# Stepwise mutation of a minibinder against an ATP cone protein

The target was an ATP cone domain-containing protein from Pseudomonas syringae group genomosp. 7.

Target sequence: FERVQLRELMVIKKTGRKVPFNRDKLVRSFEVALRKRPVERDRIERAVSGIVRRLESSGETEISCEQIGLQVLEAMKSLDDVGFVRYAS

Starting binder sequence: GKEEERLKRFRRATQSIKIKIFLAMFNKMLDGDDDDEEAKKARKKYEKITDNLDKTFDKYLKKIKTPGDIEYYEEKFSDFLINAAEVLKILR

In silico complex, binder last:
Amino acid sequence: FERVQLRELMVIKKTGRKVPFNRDKLVRSFEVALRKRPVERDRIERAVSGIVRRLESSGETEISCEQIGLQVLEAMKSLDDVGFVRYAS
Amino acid sequence: GKEEERLKRFRRATQSIKIKIFLAMFNKMLDGDDDDEEAKKARKKYEKITDNLDKTFDKYLKKIKTPGDIEYYEEKFSDFLINAAEVLKILR
């Protein structure tokens, strides 16, 4: 979260390749998943920021797609009492 | 009552598959390139299936009036979910 976090989380692809974490891809993923709900982009941005903070607080600079997916799932559950439960139920 | 619990279970039955579909789409989008034509085709197909899933779920939910309706529409929705699971195999 601080500048010294380097803002360069690396994502380990299934092939073993390492690429920089792309926040915009994460935002786009939420937009696709929530496309039928009146969810403002601001809420998506805050959810993404929360995911990034949790990933950074782990102390790891390299993260797997699976680890990101777990954080995304938790973020979607956090939205659940507003719309995901109604949408997914 | 029991009718409310059955309806809650019907709603929850779709939640698990929607979460699996979401995670499959998410993994594909995160792992792929946005400009990749095969990834774009897979994403559009995924969106169409989830749109159809939601439309079908809403339609059946509106038609449920009795506890017997719940069992009936659970069976019909299960057939629809088999097709969605087959598409998930394609996206893996």
């Amino acid at each position: 979260f601080e500048r010294v976090q380097l803002r360069e989380l690396m994502v380990i692809k299934k092939t073993g390749r390492k690429v920089p974490f792309n926040r915009d891809k994460l935002v786009r993923s939420f937009e696709v998943a929530l496309r039928k709900r009146p969810v403002e982009r601001d809420r998506i941005e805050r959810a993404v920021s929360g995911i990034v903070r949790r990933l950074e607080s782990s102390g790891e600079t390299e993260i797997s797609c699976e680890q990101i997916g777990l954080q995304v799932l938790e973020a979607m559950k956090s939205l659940d009492d507003v719309g995901f439960v109604r949408y997914a139920s | 009552g029991k009718e409310e619990e059955r309806l809650k279970r019907f709603r929850r039955a779709t939640q698990s598959i929607k979460i699996k579909i979401f995670l499959a789409m998410f993994n594909k989008m995160l792992d792929g390139d946005d400009d990749d034509e095969e990834a774009k085709k897979a994403r559009k197909k995924y969106e169409k299936i989830t749109d159809n899933l939601d439309k079908t779920f809403d339609k059946y939910l509106k038609k449920i009036k009795t506890p017997g309706d719940i069992e009936y529409y659970e069976e019909k929705f299960s057939d629809f979910l088999i097709n969605a699971a087959e598409v998930l195999k394609i996206l893996r």

All structures and binding effects were computed, not measured, with each design judged by scoring its predicted interface.

## 1. R11T/Q15W/G32Q/D54W

The first step changed binder R11 and Q15 in helix 1, G32 in the following loop and D54 in helix 2. Their contacts were unknown, because the model could not place the starting design reliably. The variant was predicted to bind worse. It also lacked a dependable pose, leaving no contacts to explain the result.

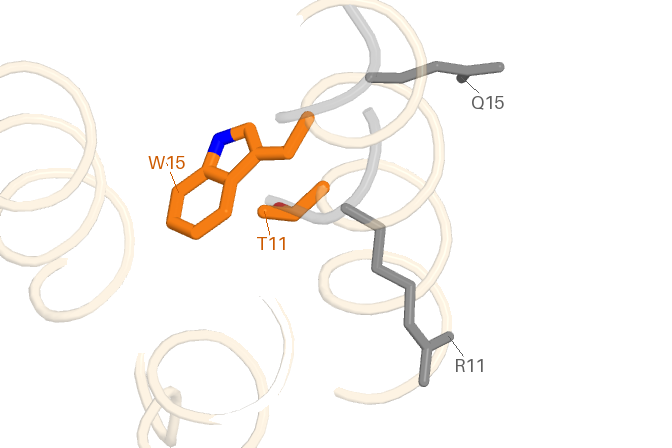
Q15W and R11T, with old side chains in gray and new ones in orange; target residues, blue in close-ups, are too distant to appear. The close-ups each come from a single predicted structure, whose polar contacts are dashed; the description keeps to bonds found in a majority of the models.

## 2. K18R

Binder K18, in helix 1 and without established contacts, became arginine. The mutation was predicted to be harmless but brought no gain, and was not kept. R18 lay against target F84, formed a salt bridge with target D80 and hydrogen-bonded to the backbone of target A33. Repulsion from nearby target R37 may have offset these interactions.

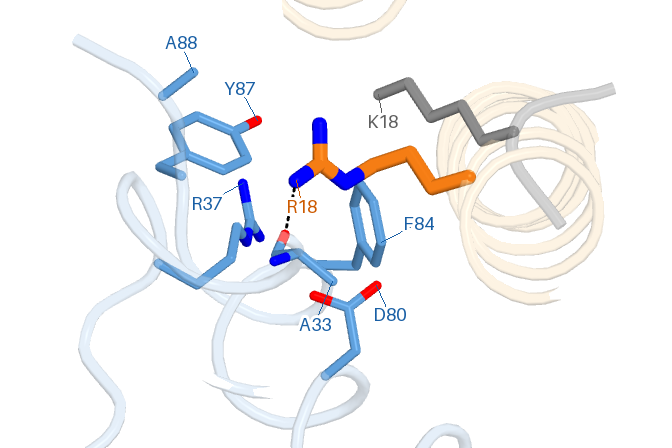
K18R with target A33, R37, D80 and F84.

## 3. F26L/D51L

Leucine replaced binder F26 in helix 1 and D51 in helix 2, neither yet assigned a partner. The pair was inferior by the score. Its placement remained uncertain, so the loss could not be traced to the missing ring or charge.

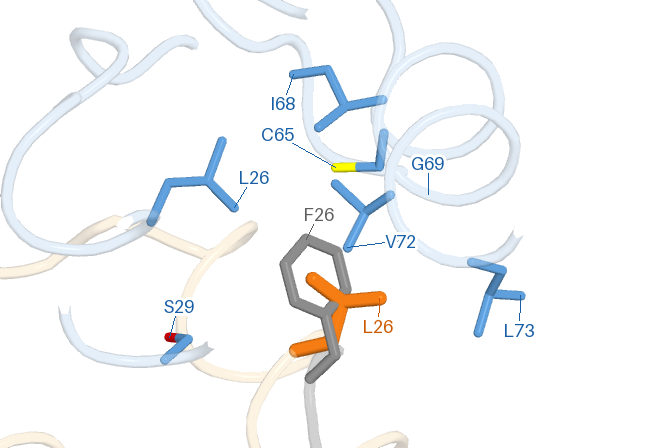
F26L with target L26, S29, I68 and V72.

## 4. T50A/D51N

Two helix 2 neighbors with unknown contacts lost a hydroxyl and a negative charge, respectively. By the model, this binder was less likely to bind. No reliable interface emerged to show why.

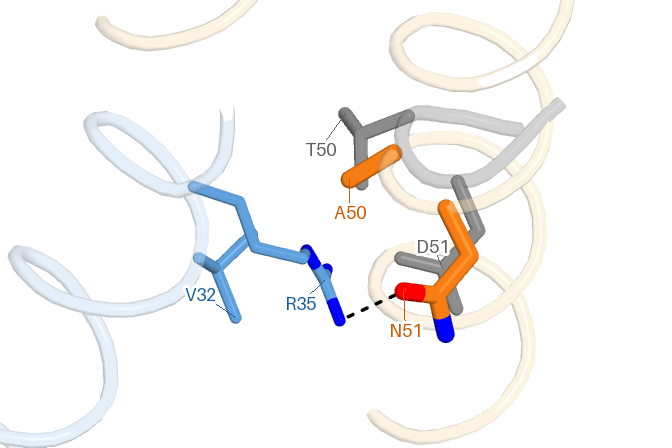
T50A and D51N with target V32 and R35.

## 5. K18A/L30I

In helix 1, still without defined contacts, binder K18 was shortened and L30 became β-branched. The combination was predicted to be harmful, and the binding mode stayed unresolved.

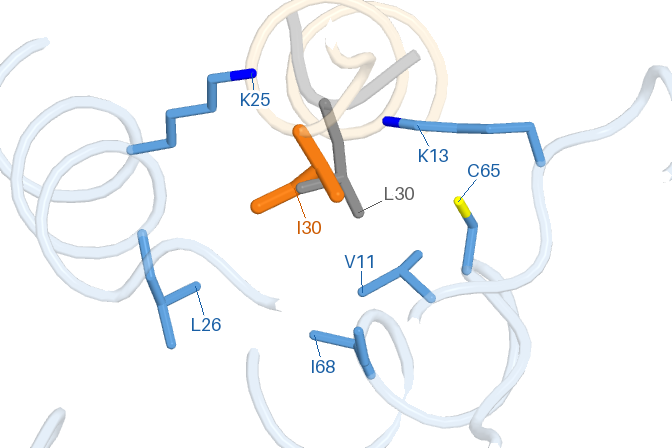
L30I with target V11, K13, K25 and I68.

## 6. T50A/D54E

T50A was next paired with a longer acid at binder position 54, both in helix 2 and without known partners. Predicted binding was worse, again with no trustworthy pose to interpret.

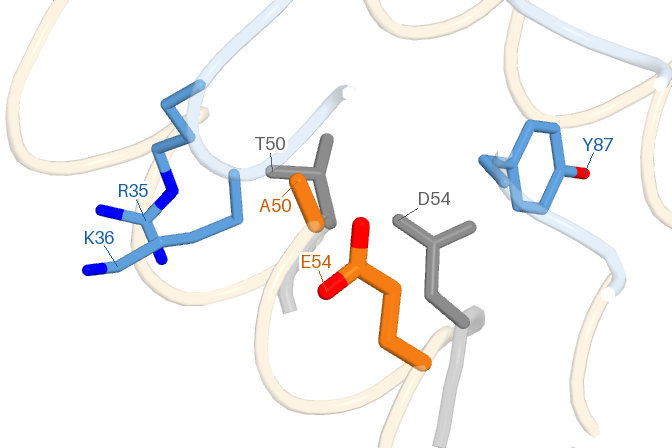
T50A and D54E with target R35, K36 and Y87.

## 7. R11E/F22Y/F26Q/D34E

This step reversed a charge and made two aromatic positions more polar in helix 1, and lengthened a loop acid. The original contacts were undetermined. The score rated the variant inferior, and its uncertain placement offered no explanation.

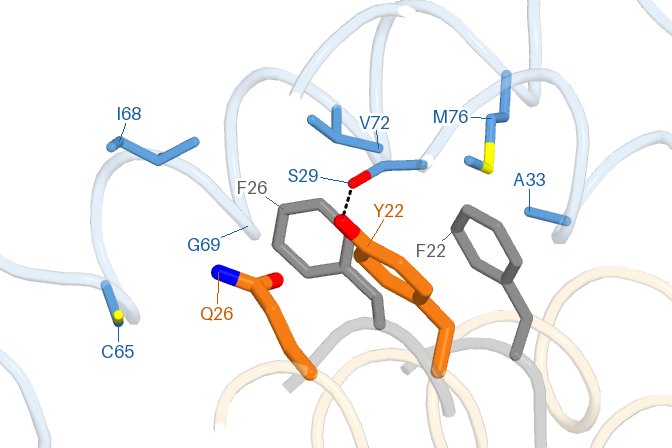
F22Y and F26Q with target S29, A33, V72 and M76.

## 8. K18L/D31E

Binder K18 became hydrophobic and D31 gained a methylene, at helix 1 sites with no established partners. The variant was predicted to bind better and became the parent sequence. It adopted a defined pose, with L18 against target F84, while E31 touched target K13 and C65 and made a backbone hydrogen bond with K13. Leucine plausibly suited the aromatic surface without bringing a positive charge near target R37, although the two mutations were not separated.

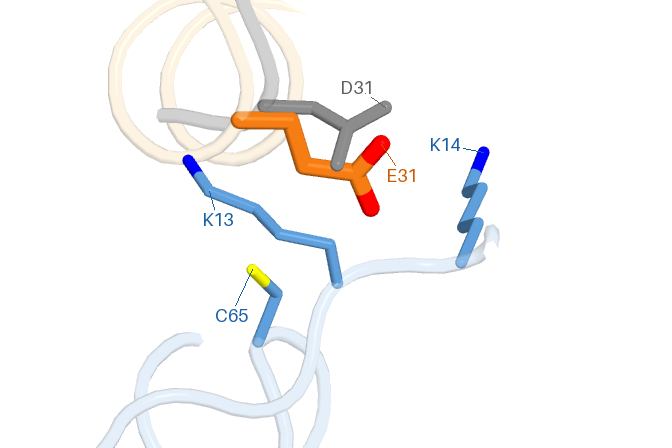
D31E with target K13, K14 and C65.

## 9. E31S/D51T

Two binder acids became small hydroxyl residues. E31 had contacted target K13 and C65, and D51 had formed salt bridges with target R35 and K36. The variant was predicted to bind far worse than the parent sequence. The pose was no longer reliable, perhaps because acids facing two separate basic patches were removed together.

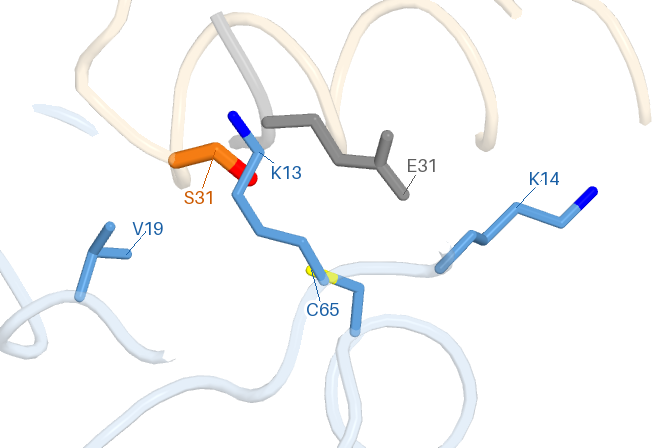
E31S with target K13, K14, V19 and C65.

## 10. M25V/F26N

In helix 1, binder M25 had rested on target A33, and F26 on target L26, S29, F30, A33 and V72. Replacing both was predicted to be harmful, and the model lost confidence in the placement. A small, polar asparagine probably could not cover this largely nonpolar patch, though M25V may have contributed.

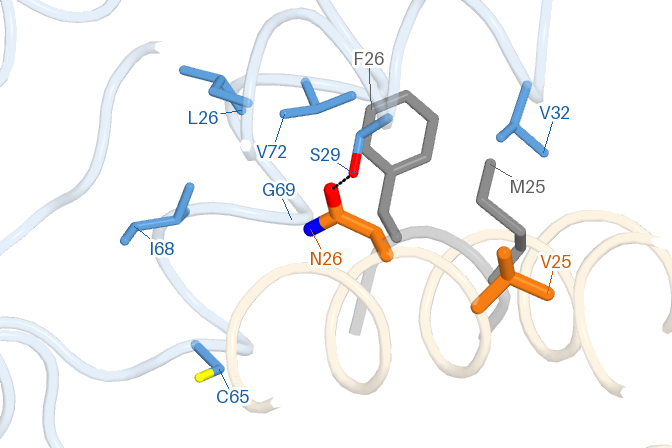
M25V and F26N with target L26, S29, V32 and V72.

## 11. N27D

Binder N27, in helix 1, had only grazed target C65. Its acidic counterpart was superior by the score and was carried forward. D27 formed a salt bridge with target K13, a likely source of the gain because the mutation added charge with little change in size. Elsewhere, binder Q15 and F22 gained packing contacts, while F26 and L30 lost some.

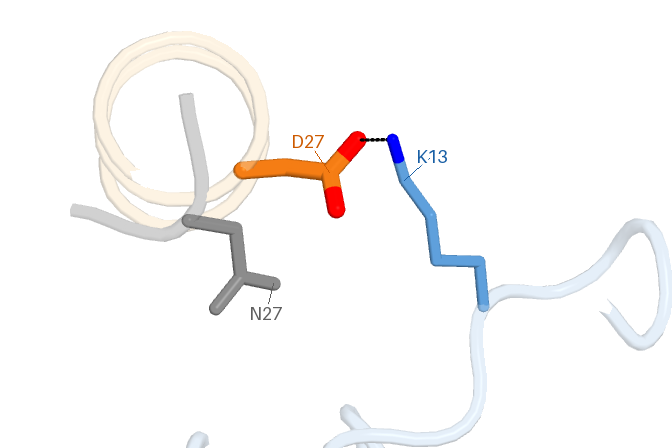
N27D with target K13.

## 12. F26L/R92Q

Binder F26 now sat against target F21, K25, L26, S29 and I68, whereas the C-terminal R92 had no consistent partner. The model considered the double mutant less likely to bind. The new leucine touched only target V72, Q92 remained free, and binder F22 lost contact with target L26 and S29. Loss of the broad aromatic ring was the more plausible cause.

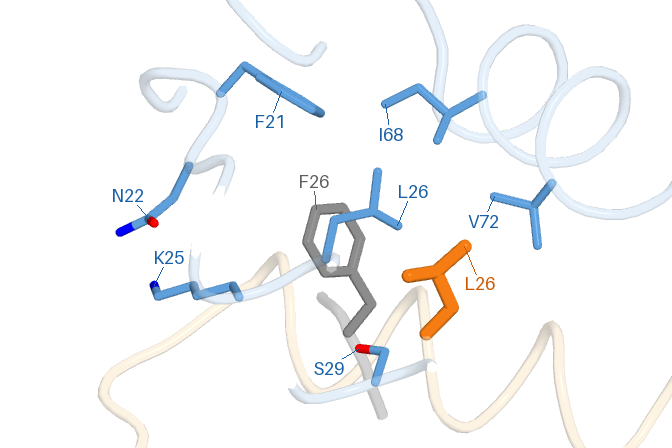
F26L with target F21, K25, L26, S29, I68 and V72.

## 13. G32P

Binder G32, in the loop after helix 1, had made a backbone hydrogen bond with target K25. Proline was predicted to be very harmful, and no dependable pose remained. Its rigid ring may have prevented the loop conformation that this bond required.

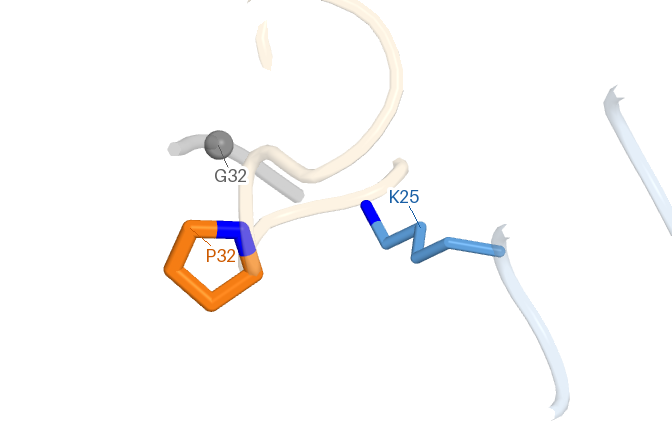
G32P with target K25.

## 14. M25W/M29L/R43T/Y46F

In helix 1, binder M25 had touched target S29 and V32, and M29 had touched target K25 and R28. In helix 2, R43 lay near the like-charged target R28, and Y46 rested on target V32. The variant was predicted to bind better and became the parent sequence.

The pose shifted. Binder W25 kept the methionine's partners, L29 met target R28 and S29, T43 reached target V32, and F46 covered target V32, A33 and F84. Relief of charge repulsion and wider nonpolar packing may both have helped, but no single mutation could be credited.

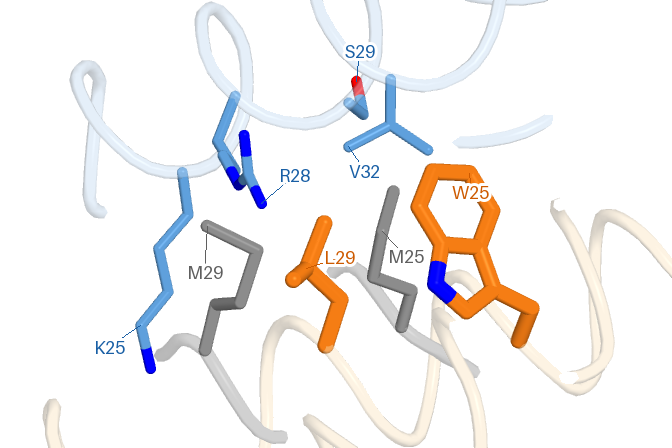
M25W and M29L with target K25, R28, S29 and V32.

## 15. L23I/W25Y

In helix 1, binder L23 had contacted target E66 and G69, and W25 had contacted target S29 and V32. The new pair was predicted to be helpful and was retained. The pose moved again, placing I23 against target C65, I68 and G69, while Y25 kept the tryptophan's partners. Binder R11 gained contacts with target Y87 and A88 as Q15 and L18 left Y87. Isoleucine may have fitted the target helix more closely, but its effect was not isolated.

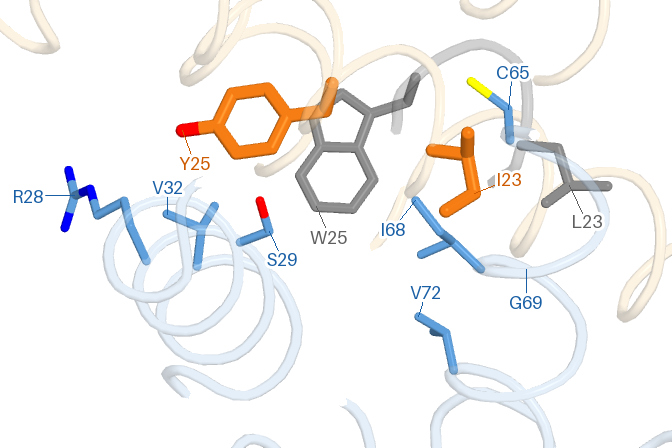
L23I and W25Y with target S29, V32, C65, I68 and G69.

## 16. R12L

Binder R12, in helix 1, had only brushed target A88. Leucine left predicted binding about the same and was not adopted. L12 found no stable partner and binder R11 lost its packing against target A88, suggesting that position 12 was peripheral.

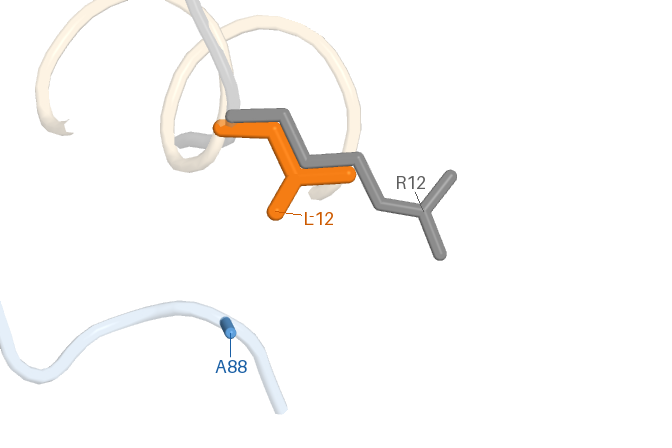
R12L with target A88.

## 17. Q15N/I23L

In helix 1, binder Q15 had lain against target L73 and A88, and I23 against target C65, I68 and G69. The variant was far inferior by the score. N15 touched target Y87 and hydrogen-bonded to the backbone of target A88, while L23 met target G69 and L73. Binder R11 and I19 lost contacts, although F22 and F26 gained some. The shorter amide and altered branching may have moved helix 1 out of its favored register.

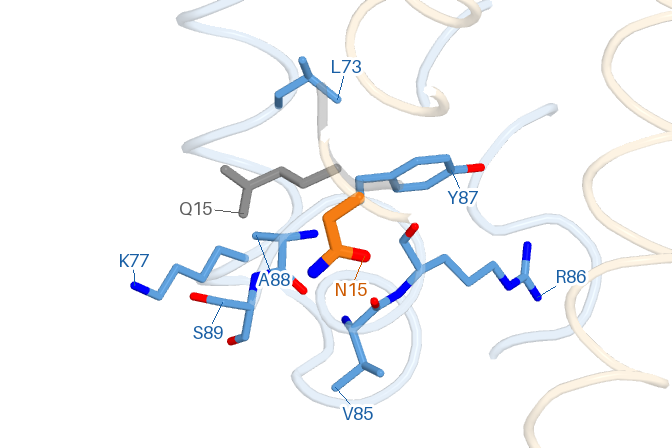
Q15N with target L73, Y87 and A88.

## What the predictions favored

The best design came from step 15 and carried K18L/L23I/M25Y/N27D/M29L/D31E/R43T/Y46F. It had a confidently modelled interface and was predicted to bind far better than the start.

Final binder sequence: GKEEERLKRFRRATQSILIKIFIAYFDKLLEGDDDDEEAKKATKKFEKITDNLDKTFDKYLKKIKTPGDIEYYEEKFSDFLINAAEVLKILR

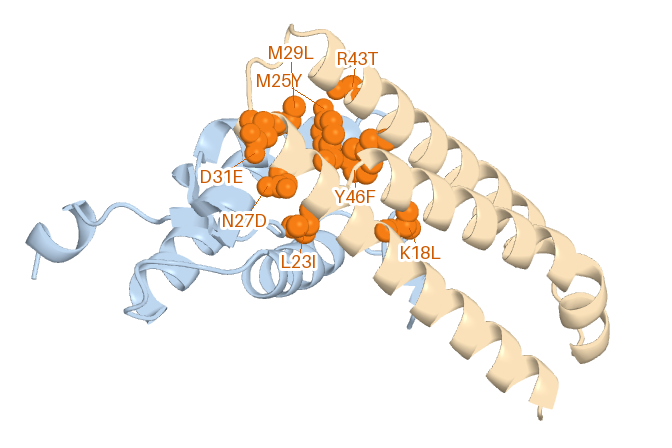
The final complex, with the target pale blue, the binder pale orange and mutated side chains as orange spheres.

The predictions favored a hydrophobic center on helix 1. Binder F22 covered target L26, F30, A33, V72 and M76, and F26 lay against target F21, K25 and L26. Beside these rings, the aliphatic binder residues I19 and I23 lined the target helix from C65 to L73, and Y25 met target S29 and V32. Nonpolar binder residues L18, F46 and L53 gathered around target F84, while F57 and L61 rested on target Y87.

Around this center, the model favored acids facing the target's basic residues. Binder D27 and E31 paired with target K13, D34 with target K25, E47 with target R35, D51 with target R35 and K36, and D58 with target R37. Of these, only D27 was tested alone.

The predictions argued against proline at binder position 32, where glycine allowed a backbone bond to target K25. They also disfavored smaller residues at binder position 26, loss of the acids at 31 and 51, and Q15N with I23L, although these mutations were only tested in combinations. Positive charges near target R28 or R37 appeared best avoided.